Nanobody substitutions against Mycobacterium tuberculosis molybdopterin synthase catalytic subunit 2

The surface this nanobody covers on molybdopterin synthase catalytic subunit 2, from Mycobacterium tuberculosis, consists of two strand segments near the C-terminus, the tail that follows them, and nearby loop residues. All the structures and outcomes here are predictions from a model, and none has been checked by experiment.

The target sequence is: MTQVLRAALTDQPIFLAEHEELVSHRSAGAIVGFVGMIRDRDGGRGVLRLEYSAHPSAAQVLADLVAEVAEESSGVRAVAASHRIGVLQVGEAALVAAVAADHRRAAFGTCAHLVETIKARLPVWKHQFFEDGTDEWVGSV

The starting nanobody is: QLQLVESGGGLVQAGGSLRLSCTASGFPPGMGWFRQGPGKEREFVASIFWPDGSTNYADSVKGRFTISRDNAKNTLYLQMNSLKSEDTAVYYCAAVLRYPGPNVDLPSRYKYWGKGTRVTVSS

Computed backbone of the complex, before any changes:
């Protein structure tokens, strides 16, 4: 049974190393991590900062999505994921995920699936602020 | 890949009411209703900025129509009261994924569209 060790929506900084440590297991032969970072450019425009706003259901949706991925997984020992909300600077992590599995193929496959599932279905909105003084809201689909 | 599905259209007597619904498959920051009457261009009806719920209305519908949302069902509504024959049209739900602020009354700003639902107001 794959353990869900974290599925957190938080306004505090999130870190890959913490999630990798959390999912570590003496029986796991592989750990794969992912960090979604805030970039300094979007669509050719320089990005100063951004804010994530969340649908009221987002914390529960994140928990459900991570549990769903864990239940579908095979050869996986543990998963952990966190998504940041609030104000982020360029270079900060917006999404962190870690997967510990028996072997590398399961670890890579499950981590990729977990990340893509969260990005596609987590109800958050990104509010970007650009160097030219403009701003833009972006939703998920 | 955002999918928008309208429902709730039909035949209604002048002075009556009707509520349109639109279910979205994602979480766009801006959504709205447009309509196209016989022989006319598609025109703005109402819009909502999803994160804070702020709204905008065409002058022709102010005081009669109300746009609203249900966050739990990811559904947009248009409550239409005091309907007139001039409100006869196909009503379209529309969405943007990038919302740069004002000018949400322009159809060209909306990238995703539903198939439409017909409203006929009889005298």
């Amino acid at each position: 049974m794959t353990q869900v060790l974290r599925a957190a929506l938080t306004d505090q900084p999130i870190f890959l190393a913490e999630h990798e440590e959390l999912v570590s297991h003496r029986s796991a032969g592989a750990i794969v991590g992912f960090v979604g970072m805030i970039r300094d450019r979007d669509g050719g425009r320089g990005v100063l900062r951004l804010e994530y706003s969340a649908h009221p259901s987002a914390a529960q949706v994140l928990a459900d999505l991570v549990a769903e991925v864990a239940e579908e997984s095979s050869g996986v020992r543990a998963v952990a994921a966190s998504h940041r909300i609030g104000v982020l600077q360029v270079g900060e992590a917006a999404l962190v995920a870690a997967v510990a599995a028996d072997h590398r193929r399961a670890a890579f496959g499950t981590c990729a699936h977990l990340v893509e599932t969260i990005k596609a279905r987590l109800p958050v909105w990104k509010h970007q602020f650009f160097e030219d003084g403009t701003d833009e809201w972006v939703g998920s689909v | 890949q955002l999918q928008l599905v309208e429902s709730g259209g039909g035949l209604v007597q002048a002075g009556g009411s009707l509520r349109l619904s639109c279910t979205a498959s994602g979480f766009p920051p801006g959504m709205g209703w447009f309509r196209q009457g016989p022989g006319k261009e598609r025109e703005f009806v109402a819009s909502i900025f999803w994160p804070d719920g702020s709204t905008n209305y065409a002058d022709s519908v102010k005081g009669r129509f109300t746009i609203s949302r249900d966050n739990a069902k990811n559904t947009l509504y248009l409550q239409m009261n005091s309907l007139k024959s001039e409100d006869t049209a196909v009503y379209y739900c529309a969405a943007v994924l990038r919302y740069p602020g004002p000018n949400v009354d322009l159809p060209s700003r909306y990238k995703y569209w539903g198939k439409g639902t017909r409203v006929t107001v009889s005298s």

Numbering runs sequentially along each chain and follows no antibody scheme. At the start, binder Phe27 and Pro29 in CDR1 and Phe49, Trp50 and Pro51 in CDR2 gather around target Trp125 and Trp137. In CDR3, binder Leu97 and Tyr99 form backbone hydrogen bonds with target Gly139 and Trp137, while binder Arg98 forms salt bridges with target Asp42 and Glu136. Each trial modifies the best design so far, which I call the reference, and is judged against it.

Trial 1 combines G30R and F49L, which probably leave the nanobody binding the target more tightly. Binder position 30 has no steady target contact as either glycine or arginine, and Leu49 rests against target Trp137 as the phenylalanine does. Elsewhere, binder Phe27 reaches target His55, binder Asn71 meets target Pro56, and binder Gly101 adds a backbone hydrogen bond with target Asp135. The smaller leucine may let the loops settle better, but this trial cannot separate the two substitutions. Both are carried forward.

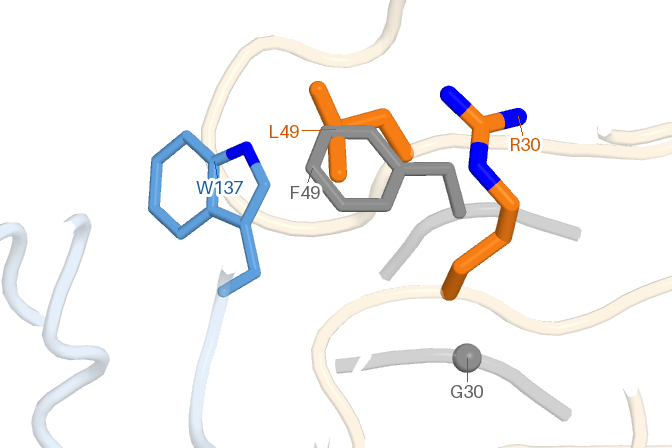
G30R and F49L with target Trp137, showing old side chains in gray, new ones in orange and target residues in blue. Only one of the repeated predictions is pictured each time, with dashes for its possible hydrogen bonds; the text goes by what most predictions agree on, which may be fewer bonds.

In trial 2, when P100S is applied, binding should stay about the same. Binder Pro100 only grazes target Asp135 and Glu136, whereas serine sits against Glu136. A few packing contacts appear elsewhere, but binder Leu49 leaves target Trp137 and binder Asn71 leaves target Pro56, so the changes may cancel. The reference keeps its proline.

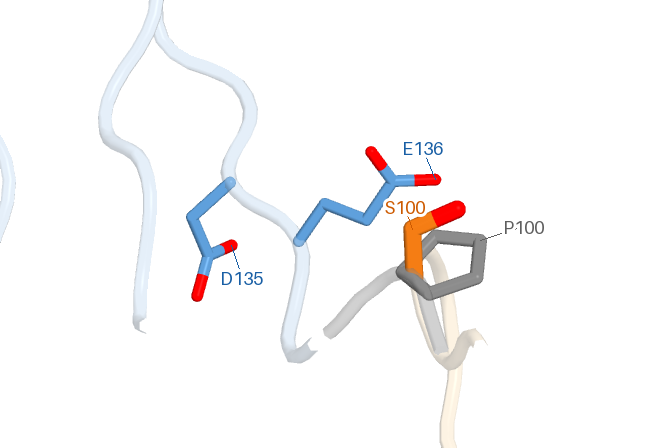
P100S beside target Asp135 and Glu136.

Trial 3 pairs G26D with Y99D, and it would seem that they leave predicted affinity far lower. In the reference, binder Gly26 lies at the fringe of target Ser140 and Val141, and the backbone of binder Tyr99 pairs with that of target Trp137. The variant cannot be placed reliably on the target, so it offers no new contacts to interpret. An aspartate at 99 could be repelled by the nearby target Asp135 and Glu136, though either substitution might contribute. Neither is kept.

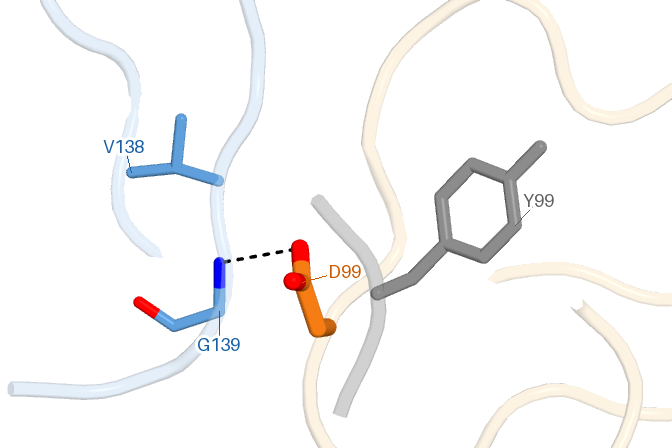
Y99D with target Val138 and Gly139, with the old binder overlaid on the new pose.

For P29V with Y99W in trial 4, the predicted binding outcome against the reference is a gain. Binder Val29 touches the same target residues as the proline, namely Trp125, Trp137 and Val138, and binder Trp99 keeps the backbone bond to Trp137. Nearby, the backbone of binder Pro28 gains a hydrogen bond to target Trp125, and binder Pro100 settles against target Glu136, while binder Arg98 loses its packing on Glu136 and Val138. Valine may relax the loop while keeping it hydrophobic, but the credit belongs to the pair. Both enter the reference.

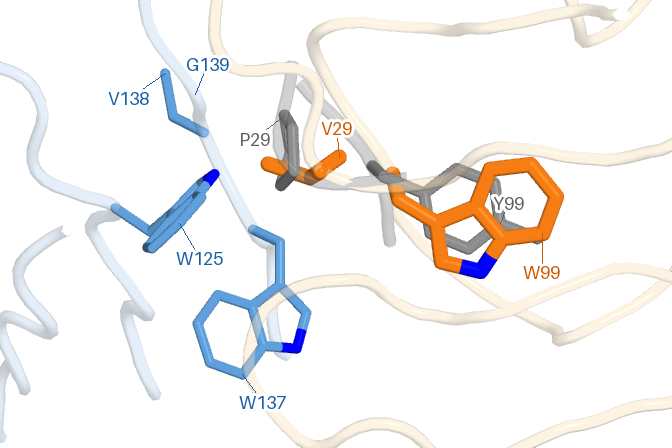
P29V and Y99W with target Trp125, Trp137, Val138 and Gly139.

Trial 5 introduces F27I and V29E; relative to the reference, modelled binding deteriorates sharply. Binder Phe27 ordinarily lies against target His55, Pro123 and Trp125, with Val29 on the adjoining hydrophobic patch. No trustworthy arrangement of the complex emerges for the variant. Burying a glutamate against two tryptophans is likely to be costly, and isoleucine lacks the flat ring of phenylalanine, so both are plausible causes. The reference stands.

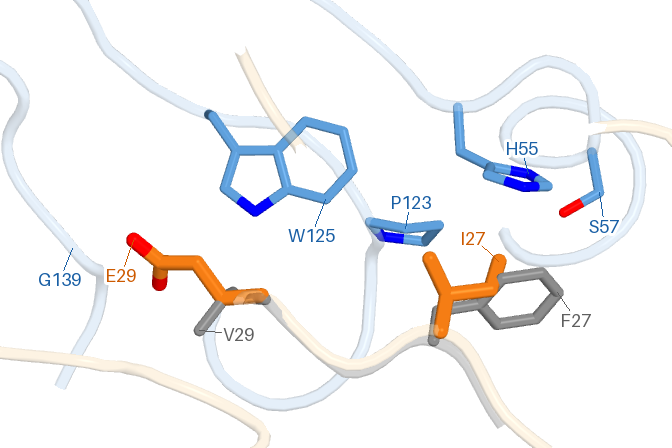
F27I and V29E near target His55, Pro123 and Trp125, with the old binder overlaid on the new pose.

In trial 6, the interaction between the target and the variant carrying V29W and L97V is predicted to suffer badly. In the reference, binder Val29 fits against the target tryptophans, and binder Leu97 touches target Val141 while bonding through its backbone to Gly139. The variant's position is too uncertain to yield contacts. Tryptophan may be too bulky at 29, and the shorter valine at 97 may fall short of the target's tail. Both substitutions are dropped.

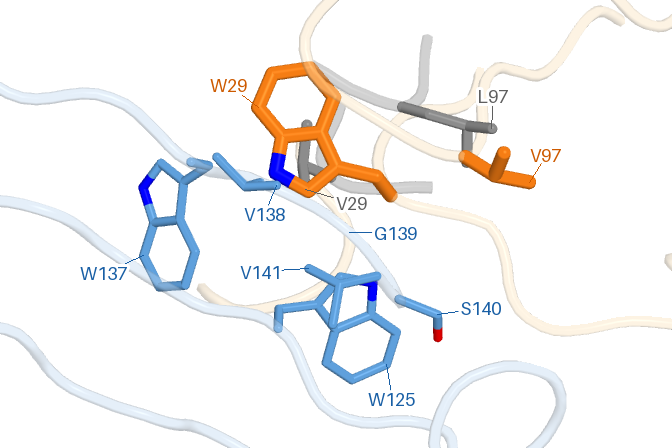
V29W and L97V with target Trp125 and the stretch from Trp137 to Val141.

Trial 7 makes L49F alone, which probably leaves the nanobody binding less tightly. Either side chain contacts target Trp137, but with phenylalanine here, binder Phe27 loses its contact with target His55 and its backbone hydrogen bond to target Trp125. New contacts, including binder Phe27 with target Arg121 and binder Leu2 with target Val141, apparently do not compensate. My inference is that, in this background, the larger ring shifts how CDR1 sits. Leu49 stays.

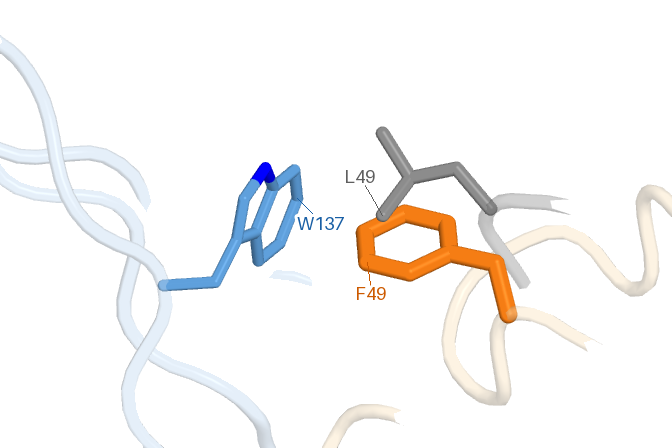
L49F beside target Trp137.

When F27L and W99L are applied in trial 8, the hold on the target should weaken. Binder Leu27 still touches target His55, Pro123 and Trp125 and adds Val124 and Val141, yet it lacks the backbone hydrogen bonds that Phe27 makes to Trp125 and Ser140. Binder Leu99 retains the backbone pairing with target Trp137. The loss of either aromatic ring could be responsible, and touching more residues evidently does not guarantee a better fit. The reference is unchanged.

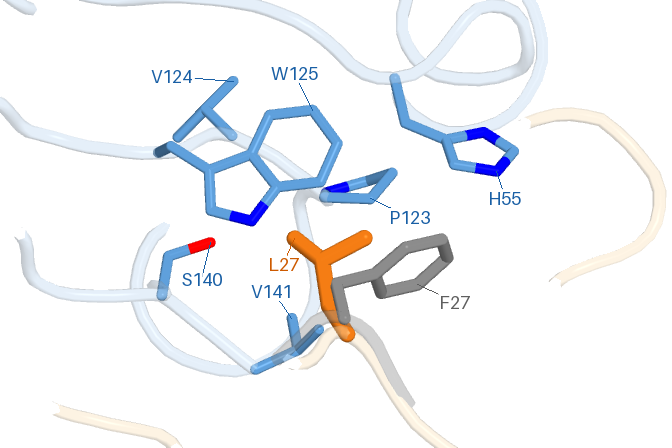
F27L among target His55, Pro123, Val124, Trp125, Ser140 and Val141.

Trial 9 is P100H, which would seem to leave predicted affinity about where it was. Histidine lies against target Glu136 just as proline does, and binder Arg98 regains its packing on target Val138. The larger ring finds no additional partner, which may be why so little changes. It is not carried forward.

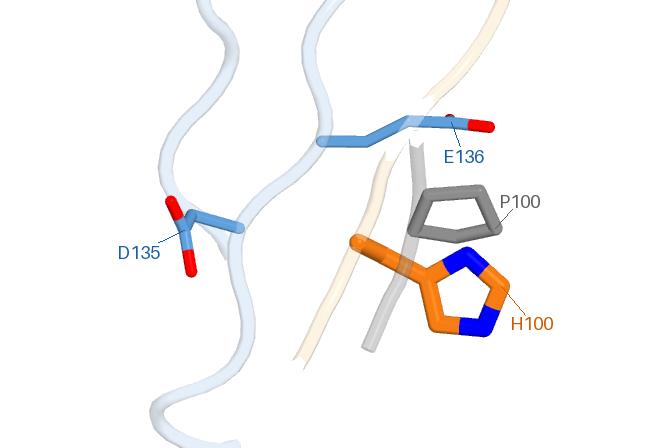
P100H beside target Asp135 and Glu136.

For G26L in trial 10, the computed binding outcome against the reference is a wash. Where glycine only brushes the target's tail, binder Leu26 makes a hydrophobic contact with target Val141. Its neighbour Phe27, however, loses its packing on target Trp125 and its backbone bonds to Trp125 and Ser140. This looks like one contact bought at the expense of others, and Gly26 remains.

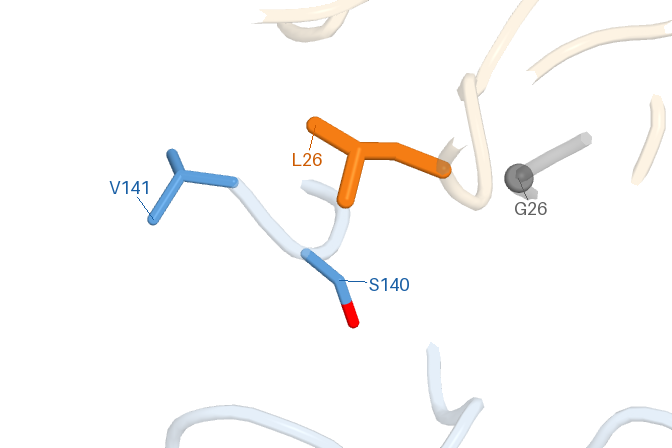
G26L beside target Ser140 and Val141.

Trial 11 brings in G26D and R98H; relative to the reference, predicted binding deteriorates. Binder Asp26 touches target Val141, and Phe27 loses the same contacts as it does next to Leu26. Binder His98 hydrogen-bonds to target Glu136 and lies against it and Val138, but the arginine's salt bridge is gone. Since similar CDR1 losses are tolerated in trial 10, the missing positive charge is a reasonable suspect, although the added aspartate cannot be excluded. Neither substitution is kept.

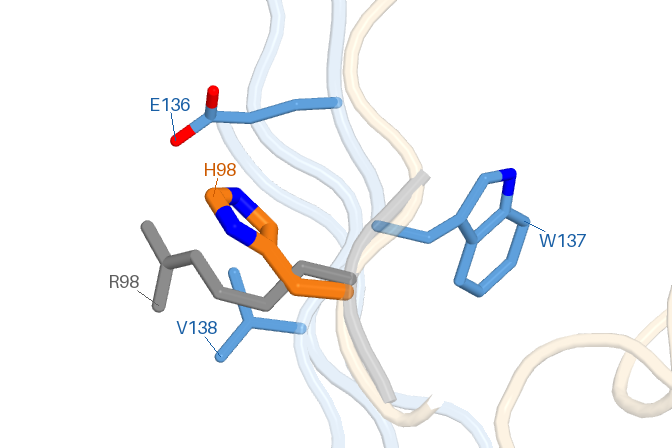
R98H with target Glu136, Trp137 and Val138.

Trial 12 applies P100S to the current reference, and the interaction with the target is predicted to benefit. Serine, like proline, sits against target Glu136, and binder Arg98 picks up target Val138. That also happens with histidine at 100, so the contacts do not explain the gain. The same substitution is neutral in trial 2, before Val29 and Trp99 are present, which suggests that its value depends on the surrounding sequence. Ser100 joins the reference.

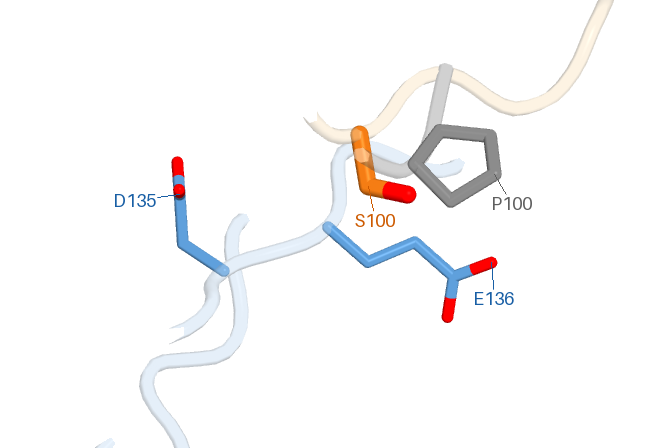
P100S with target Asp135 and Glu136.

Trial 13 tests F27N, which probably leaves the nanobody binding less tightly. Binder Asn27 hydrogen-bonds to the backbone of target Leu122 and Val124 and keeps the backbone bond with Ser140. It gives up the ring's contacts with target His55, Pro123 and Trp125, along with the hydrogen bond to Trp125. As a lone substitution, it suggests that new polar bonds do not repay the loss of a large nonpolar side chain here. Phe27 stays.

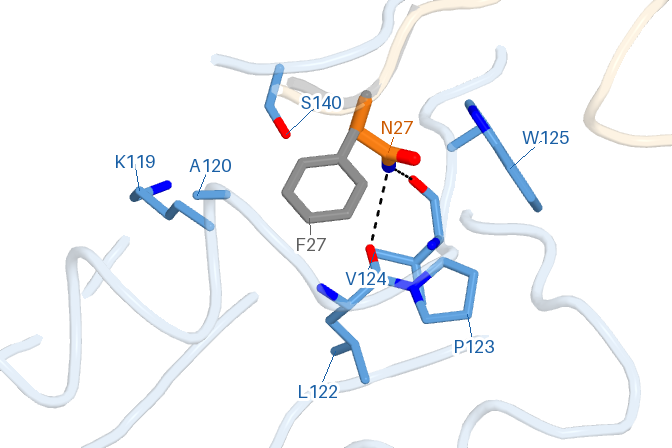
F27N near target Leu122, Pro123, Val124, Trp125 and Ser140, with the old binder overlaid on the new pose.

When V29T and L49F are applied in trial 14, binding should remain roughly unchanged. Threonine resembles valine in shape and keeps its contacts with target Trp137 and Val138, and binder Phe49 meets Trp137 as leucine does. Binder Phe27 slips off target Trp125, while binder Leu2, Asn71 and Leu97 gain contacts with target Val141, His55 and Gly139, respectively. L49F alone is unfavorable in trial 7, so Thr29 or Ser100 may offset its cost here. The pair is not adopted.

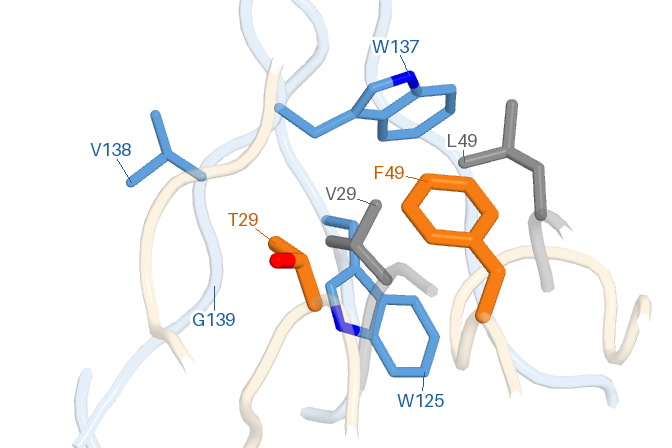
V29T and L49F with target Trp125, Trp137, Val138 and Gly139.

The best design overall is the one from trial 12, carrying P29V, G30R, F49L, Y99W and P100S. It is predicted to bind far better than the start, with moderate confidence in the modelled interface.

Its sequence is: QLQLVESGGGLVQAGGSLRLSCTASGFPVRMGWFRQGPGKEREFVASILWPDGSTNYADSVKGRFTISRDNAKNTLYLQMNSLKSEDTAVYYCAAVLRWSGPNVDLPSRYKYWGKGTRVTVSS

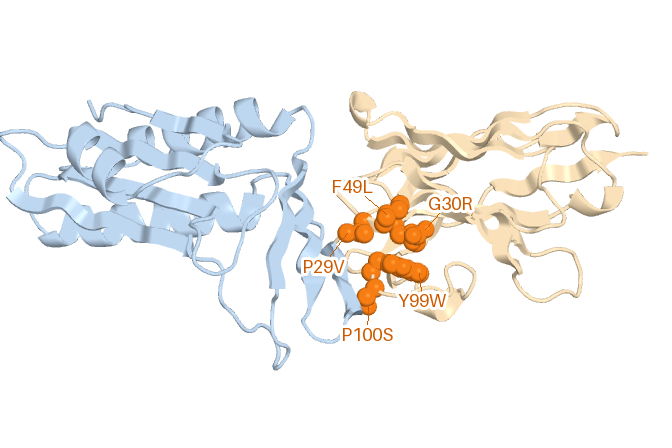
The whole final complex, with the target in pale blue, the binder in pale orange and the side chains that differ from the start as orange spheres.

For this target, the predictions favor hydrophobic cover over Trp125 and Trp137. On the binder, that means phenylalanine at 27 and a compact residue such as valine at 29, supported by Trp50 and Pro51. Leucine is the safer choice at 49, although phenylalanine is tolerated alongside Thr29 and Ser100. Along the target's Glu136 to Gly139 stretch, they favor backbone pairing from binder Leu97 and Trp99, an arginine at 98 to meet Glu136, and serine at 100 once Val29 and Trp99 are in place.

The clearest thing to avoid is a small polar replacement for binder Phe27. The predictions also argue against aliphatic residues at 27, acidic residues at 29 or 99, great bulk at 29, a shorter side chain at 97 and loss of the charge at 98, though each of those warnings rests on paired substitutions. Reaching for the target's tail from binder position 26 brings no predicted advantage.